The target is dodecin, a flavoprotein from Acidimicrobiales: MSGKTYKKTNLIGESPDSIEAAVETALKRSAQKVRGQEWCEIKDIRANVNESGGVDMWQVELQVAFVVES

The starting binder is a nanobody, numbered sequentially along its chain: QVQLVETGGGSVQAGDSLTLSCAASERISSMLWIGWYRQVPGKEREPVAALGISTGTTNYADSVEGRFTISRDNAKNTMYLRMSSLKPEDTAVYYCAAMALLDILVYKMYWGQGTQVTVSS

In silico complex, binder last:
């Protein structure tokens, strides 16, 4: 069994709703442009907060790994 | 480690309905998204349907829009593809897929082994 070669791309996903929604939306948009997504790694989670103490926006930095086709 | 197992494939006539099932070894509610792909021999695997677990958003390939429905049953830990008004061009090996946690901060794509659907004229 031969090993595969992967390429990684950094993305920042955003959602006002949740961390999961931010990741989901980013991966979906990325999948529209590239093939062979096999995993992603969450590298940072942050949030813009408002004066009321709520979250305005979740921001998630992730790396998506794609298989390199021959 | 997520294992996905498809069932429900088979041979049917054009115009028939068929429902594919995919049992998951992990809770579907913890997945990021679930989906179905299909592959005709000699062609690349193509997306058919997807469901975002957090957003509830569905997407369908143009060729199946209005005929196929993706769904899930969290209690049975199973996802489904309901296929109606089947056409000979829907003949393919169908794969269920999920983007799910491998680790606390890592989501990975998991695939089933595939189930054959054959639609005769």
């Amino acid at each position: 069994m031969s090993g595969k070669t992967y390429k990684k791309t950094n993305l920042i996903g955003e959602s006002p709703d949740s961390i999961e929604a931010a990741v989901e939306t980013a991966l979906k948009r990325s999948a529209q442009k590239v093939r062979g997504q096999e995993w992603c790694e969450i590298k940072d989670i942050r949030a813009n907060v408002n004066e009321s103490g709520g979250v305005d926006m979740w921001q998630v930095e992730l790396q998506v790994a794609f298989v390199v086709e021959s | 480690q997520v294992q996905l197992v498809e069932t429900g494939g088979g041979s049917v006539q054009a115009g028939d309905s068929l429902t594919l099932s995919c049992a998951a070894s992990e809770r579907i509610s913890s997945m990021l998204w679930i989906g179905w792909y299909r592959q005709v021999p000699g062609k690349e695997r193509e997306p058919v349907a997807a469901l975002g677990i957090s957003t509830g958003t569905t997407n369908y390939a143009d060729s199946v829009e209005g005929r196929f429905t993706i769904s899930r049953d969290n209690a049975k830990n199973t996802m489904y593809l309901r296929m109606s008004s089947l056409k000979p061009e829907d003949t393919a090996v169908y794969y269920c897929a999920a983007m799910a946690l491998l680790d606390i901060l890592v989501y990975k794509m998991y695939w089933g082994q595939g189930t054959q659907v054959t639609v005769s004229s």

Every structure and outcome here is a computed prediction, with nothing measured in a lab.

We begin with a mutant carrying aspartate in place of Gly52, in the binder's CDR2 loop, and isoleucine in place of Leu105, in CDR3. The starting design has no reliable placement on the target, so we cannot say what either old residue touches. The mutant ranks worse, and the start remains the current lead. It has no settled position either, so contacts offer no explanation.

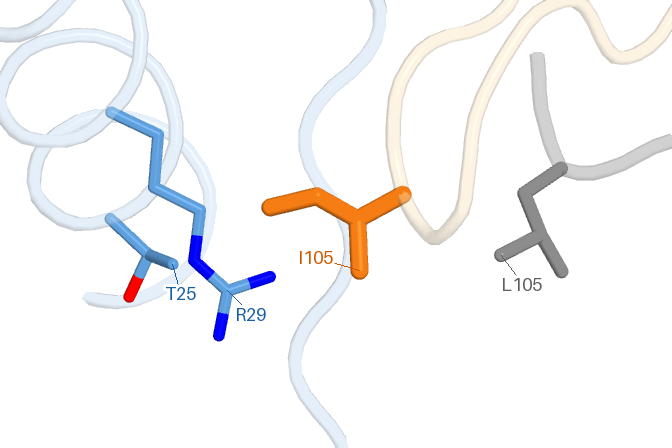
Isoleucine in place of Leu105 near target Thr25 and Arg29, with the old binder laid onto the new pose, the old side chain gray, the new one orange and target residues blue. The close-ups each come from a single predicted structure, whose polar contacts are dashed; only those that persist from model to model count as bonds in the text.

Next come phenylalanine in place of Ile53, in CDR2, and serine in place of Asp103, in CDR3, again with no contacts to go on. This pair ranks better and becomes the current lead. The binder now has a defined position, with Phe53 just brushing Glu24 on the target's helix and Ser103 making no lasting contact. Shedding a negative charge may help against an acidic surface, but either mutation could be responsible.

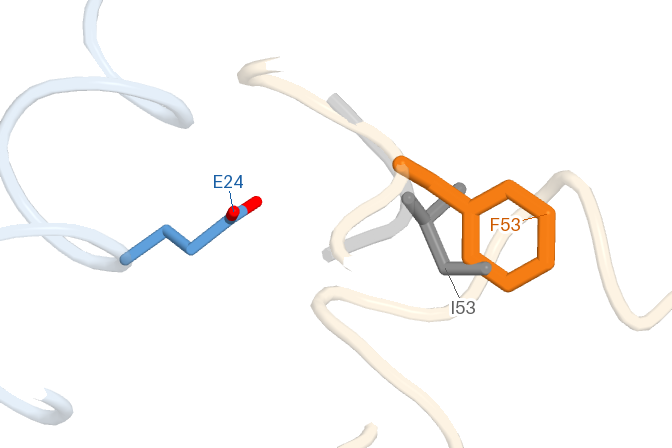
Phenylalanine in place of Ile53, beside target Glu24.

Now take glycine in place of Ser54 and valine in place of Leu105. Ser54, in CDR2, rests against target Glu20, Ala21 and Glu24, its backbone hydrogen-bonded to Glu24. Leu105 lies against Ile42 on a target strand and pairs backbones with it. The ranking hardly moves, so we keep the current lead. Valine does what leucine did, while glycine retains only the hydrogen bond. Elsewhere, binder Trp33 gains contact with target Leu27 and binder Thr57 loses its bond to target Lys28, so gains and losses may cancel.

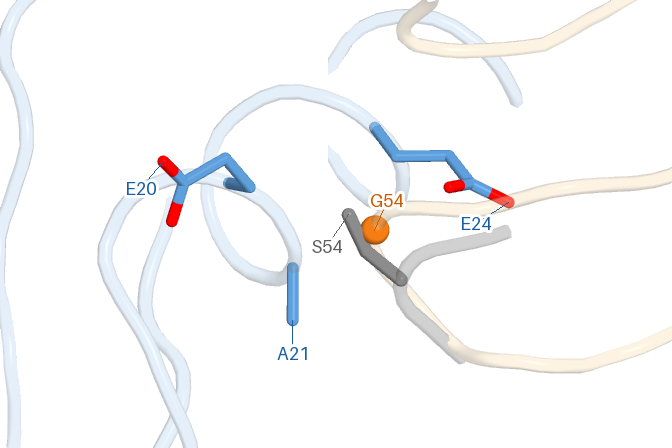
Glycine in place of Ser54, with target Glu20, Ala21 and Glu24.

Another mutant has serine in place of Thr57, the CDR2 residue bonded to target Lys28, and arginine in place of Met109, which sits in CDR3 against target Glu38 and pairs backbones with it. It ranks about the same and is set aside. Ser57 only grazes the helix, and binder Leu32 and Ser54 lose their packing against Glu24. Arg109 keeps just the backbone bond, which may matter more than the lost contacts.

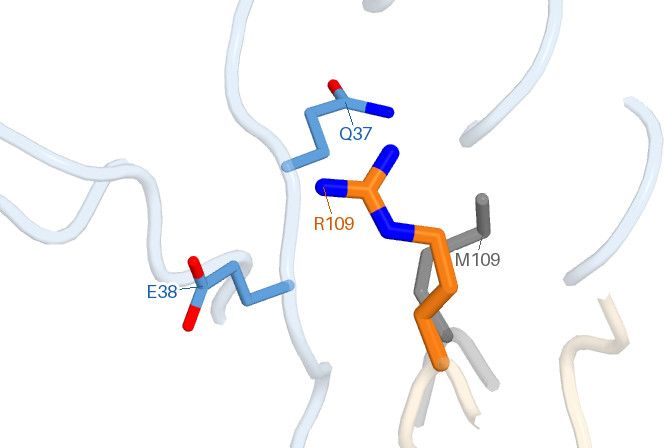
Arginine in place of Met109, by target Gln37 and Glu38.

What about alanine in place of Ser54, against the target's helix, with leucine in place of Met109, against its Glu38? The result ranks better, and both mutations carry forward. The new residues touch the same partners as the old ones, so the contacts do not explain the gain. A snugger nonpolar fit at either site is possible.

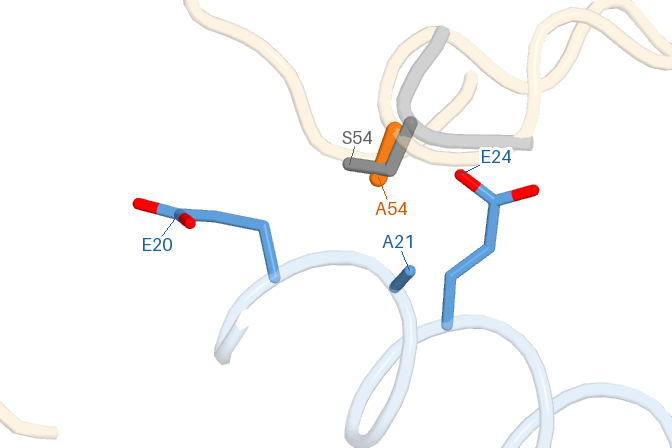
Alanine in place of Ser54, facing target Glu20, Ala21 and Glu24.

On either side of that alanine, consider proline in place of Phe53 and asparagine in place of Thr55. Both old residues hydrogen-bond to target Glu24 through their backbones, and Thr55 also bonds to it through its side chain while nestling against it and Ala21. This ranks far worse, and the binder loses its defined position. Proline has no backbone NH to offer a carboxylate, a plausible cause, though losing the threonine could matter too.

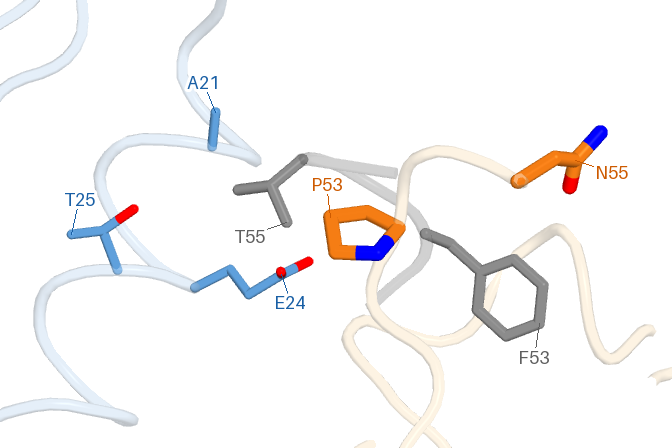
Proline in place of Phe53 and asparagine in place of Thr55, laid onto the earlier design's pose near target Ala21, Glu24 and Thr25.

Returning to the current lead, we have leucine in place of Ala54, which lies against the target's helix, and lysine in place of Leu105, the partner of target Ile42. The mutant ranks far worse, with no dependable placement. Leucine may be too bulky so near the helix, or lysine may bring charge to a spot that prefers hydrocarbon.

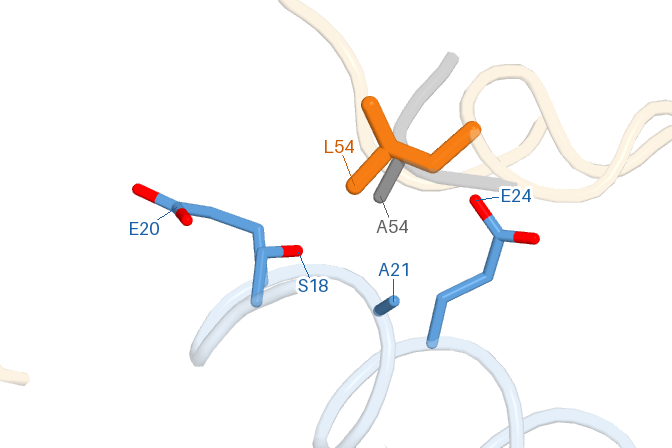
Leucine in place of Ala54, with target Ser18, Glu20, Ala21 and Glu24.

Then there is leucine in place of Asn59, a CDR2 residue hydrogen-bonded to target Lys28, with histidine in place of Leu105, against target Ile42. Here the ranking is much worse. Leu59 touches Lys28 without the hydrogen bond, and His105 keeps the backbone pairing but loses the packing against Ile42. Each seems a poorer chemical match for its partner, and we cannot divide the blame.

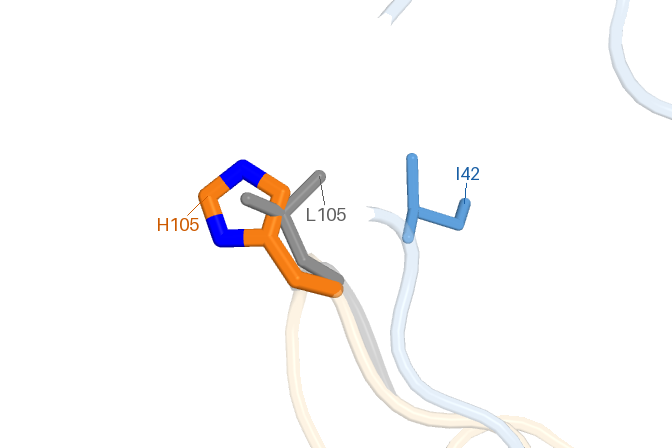
Histidine in place of Leu105, next to target Ile42.

Further along CDR3 come histidine in place of Lys108, which leans on target Trp39, and arginine in place of Leu109, which pairs with target Glu38. It is roughly a tie, and the current lead stays. His108 touches both Glu38 and Trp39, and Arg109 keeps leucine's contacts while adding a hydrogen bond to the backbone of target Gln37. Framework Glu44, however, loses its packing against target Arg35. New contacts, then, need not improve a design.

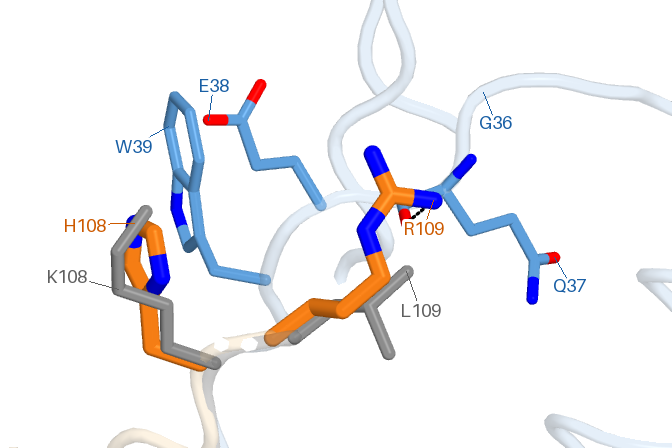
Histidine in place of Lys108 and arginine in place of Leu109, along target Gly36, Gln37, Glu38 and Trp39.

Here is a single mutation, lysine in place of Phe53, whose backbone bonds to target Glu24. It ranks worse. Lysine keeps that bond and even forms a salt bridge with target Glu20, but binder Ala54 loses its packing against Glu24, as does Thr55 against Ala21. The charge pair apparently does not repay a looser seating of the loop.

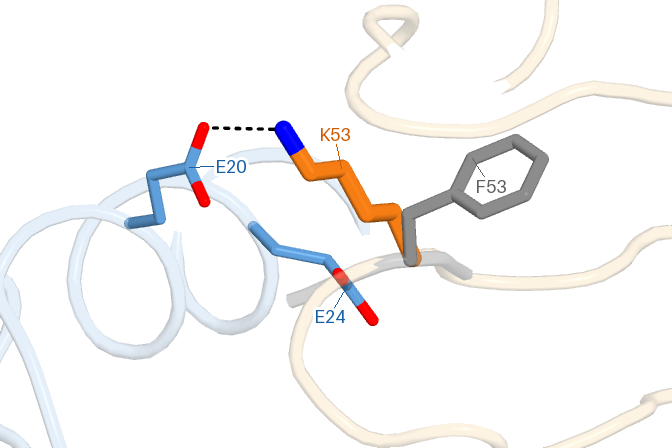
Lysine in place of Phe53, with target Glu20 and Glu24.

The next mutant combines arginine in place of Thr55, which holds target Ala21 and Glu24, with valine in place of Met99, a CDR3 residue resting on target Leu27. It comes out far worse, and no clear binding position survives. Arginine may not fit where threonine's small hydroxyl serves Glu24, and valine may be too short to reach Leu27.

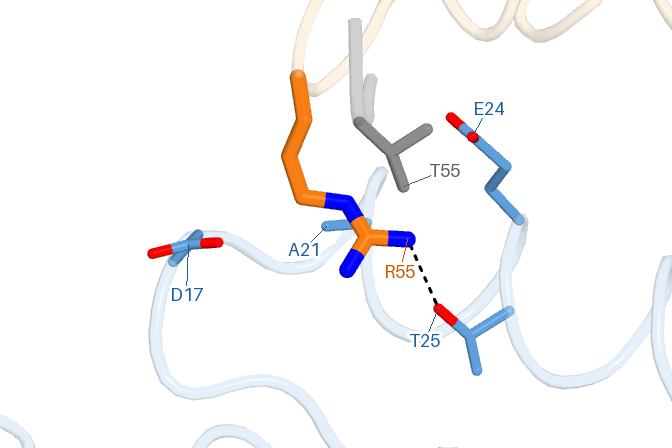
Arginine in place of Thr55, near target Asp17, Ala21, Glu24 and Thr25.

Suppose the only change is phenylalanine in place of Leu105, against target Ile42. The ranking is essentially level, so leucine stays. Phenylalanine preserves both backbone pairing and packing, as valine did, which suggests this site accepts hydrophobic side chains of several sizes.

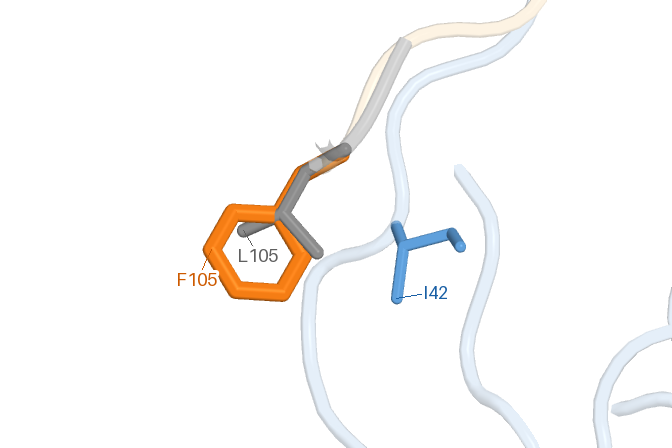
Phenylalanine in place of Leu105, beside target Ile42.

Now consider tryptophan in place of Leu105 and valine in place of Leu109, the partners of target Ile42 and Glu38 respectively. This one ranks worse. Both positions keep their contacts, and tryptophan also reaches target Ile45, so no lost contact accounts for the drop. The large ring or the shorter valine may fit awkwardly.

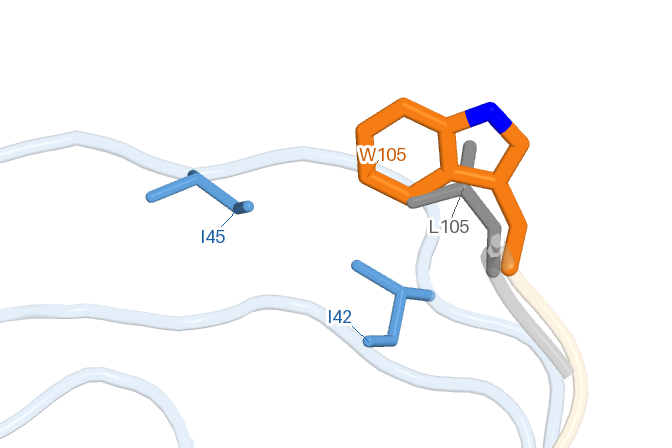
Tryptophan in place of Leu105, with target Ile42 and Ile45.

Next door in CDR3, we have proline in place of Ile104, which has no persistent contact with the target. The mutant ranks better and takes over as the current lead. Proline makes no persistent contact either. Its ring restricts the backbone, so it may hold the loop in a shape ready to pair with the target's strand.

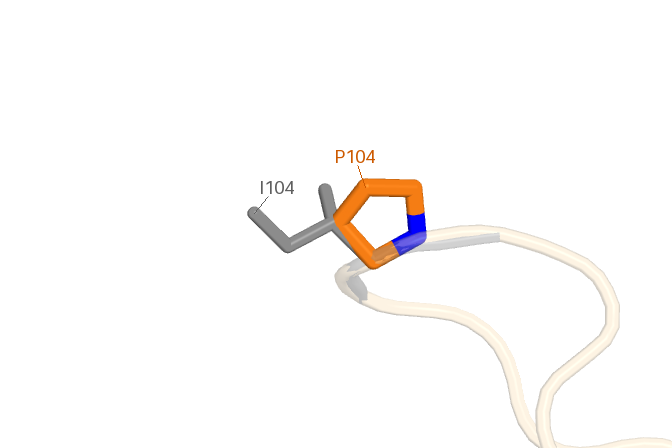
Proline in place of Ile104, with no target residue close enough to draw.

From there comes leucine in place of Tyr107, a CDR3 residue that touches target Val23 and Cys40 and pairs backbones with Cys40. This lone mutation ranks far worse. Leucine keeps its hold on Cys40 but no longer meets Val23. The longer aromatic side chain probably matters because it spans the target's strand and helix.

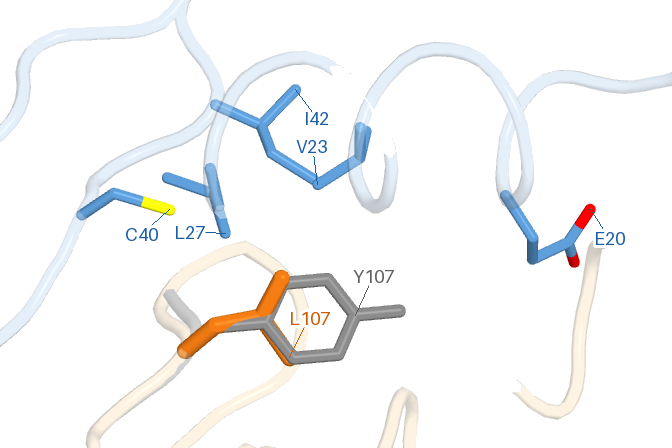
Leucine in place of Tyr107, among target Glu20, Val23, Leu27, Cys40 and Ile42.

Take threonine in place of Gly52, which only skims target Glu24, together with leucine in place of Met99, against target Leu27. The pair ranks much worse and leaves the binder's placement uncertain. Position 52 may have little room for a side chain, or Leu27 may favor unbranched methionine. Both ideas fit the earlier mutants, but neither position is changed alone.

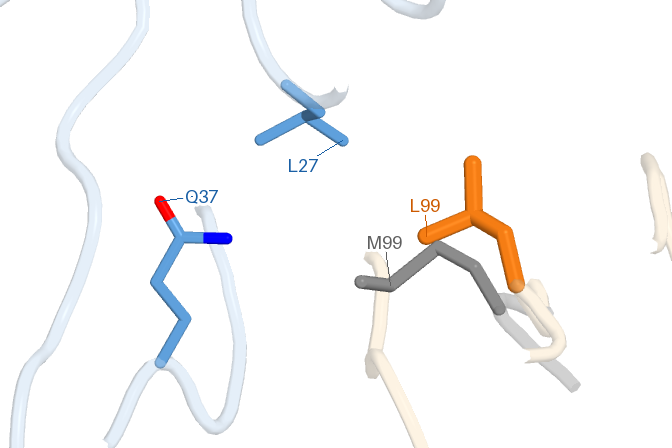
Leucine in place of Met99, near target Leu27 and Gln37.

We turn to phenylalanine in place of Leu32 and lysine in place of Asn59. Leu32, in CDR1, tucks against target Glu20, Val23 and Glu24, while Asn59 bonds to target Lys28. The ranking is far worse, and the binder has no trustworthy position. The ring may crowd the helix, or the new lysine may be repelled by Lys28.

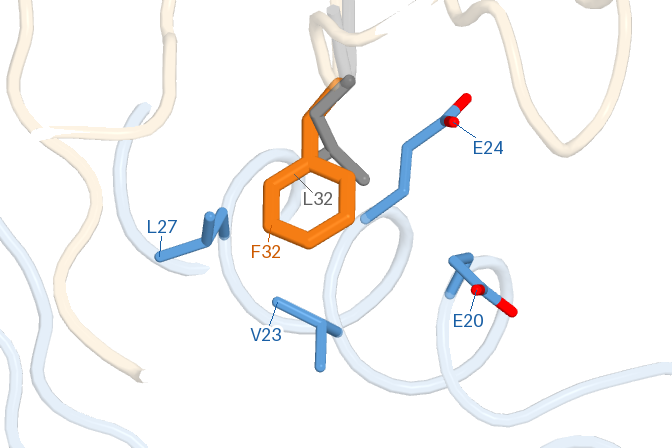
Phenylalanine in place of Leu32, facing target Glu20, Val23, Glu24 and Leu27.

What of leucine in place of Ser29, in CDR1, with glutamate in place of Leu102, in CDR3? Neither old residue consistently touches the target. This mutant ranks better, and the current lead takes on both mutations. The new residues make no consistent contact either, so the cause is unclear, perhaps an indirect effect on loop shape.

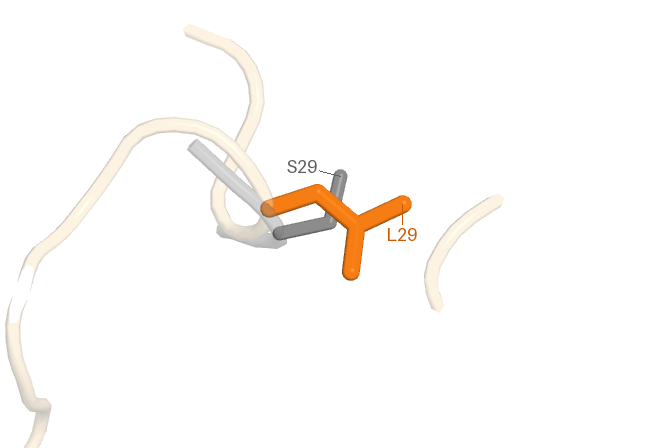
Leucine in place of Ser29, with no target residue near enough to show.

Now take aspartate in place of Ala54, which sits against target Glu20, Ala21 and Glu24. It ranks far worse. Aspartate keeps the backbone bond to Glu24 but packs only against Ala21, which binder Thr55 no longer rests on. A negative charge between two glutamates is the likely trouble.

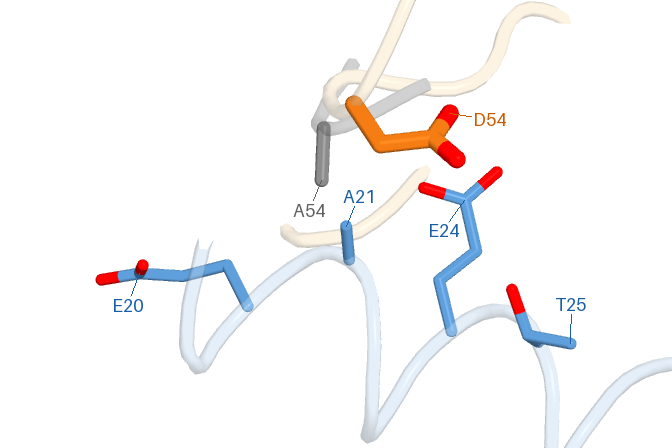
Aspartate in place of Ala54, with target Glu20, Ala21, Glu24 and Thr25.

The best design overall thus carries Leu29, Phe53, Ala54, Glu102, Ser103, Pro104 and Leu109. It ranks far better than the start and has a confidently predicted interface. Its sequence is: QVQLVETGGGSVQAGDSLTLSCAASERILSMLWIGWYRQVPGKEREPVAALGFATGTTNYADSVEGRFTISRDNAKNTMYLRMSSLKPEDTAVYYCAAMALESPLVYKLYWGQGTQVTVSS

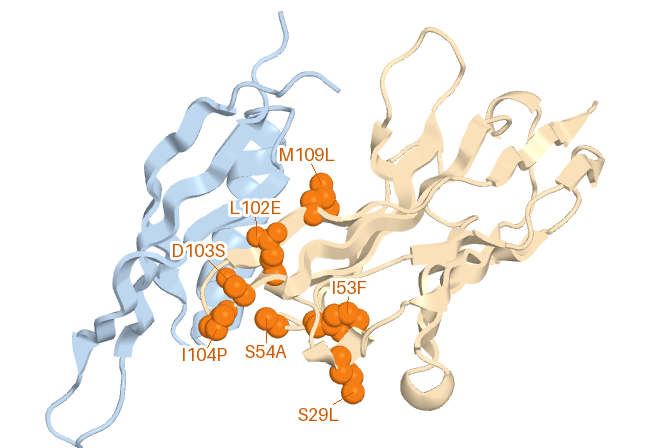
The whole final complex, with the target pale blue, the binder pale orange and side chains that differ from the start as orange spheres.

So what does this target want? The predictions favor a binder that grips its helix and neighboring strand together. Along the strand, binder positions 105, 107 and 109 pair backbones with target Ile42, Cys40 and Glu38. Tyrosine is favored at 107, where it also reaches the helix at Val23. Position 105 suits a hydrophobic residue such as leucine, valine or phenylalanine, while 109 accepts leucine or arginine. Binder Val106 and Lys108 lie against target Trp39, and framework Glu44 forms a salt bridge with target Arg35.

On the helix, the predictions favor the backbone of binder residues 53 to 55 gathered around target Glu24, with phenylalanine over lysine at 53, a small uncharged residue at 54 and threonine's hydroxyl at 55. The best design also retains Gly52, hydrophobic Leu32 and Met99 against the helix, and polar Asn59 facing target Lys28, though the evidence for these, as for Thr55, comes from paired mutations. Away from direct contact, proline is favored at 104.

For predicted binding, avoid negative charge at 54 and trading away the tyrosine at 107. With less certainty, avoid bulk at 32, 52, 54 or 55, proline at 53, and polar or very large residues at 105. And be wary of a new salt bridge that costs the packing around it.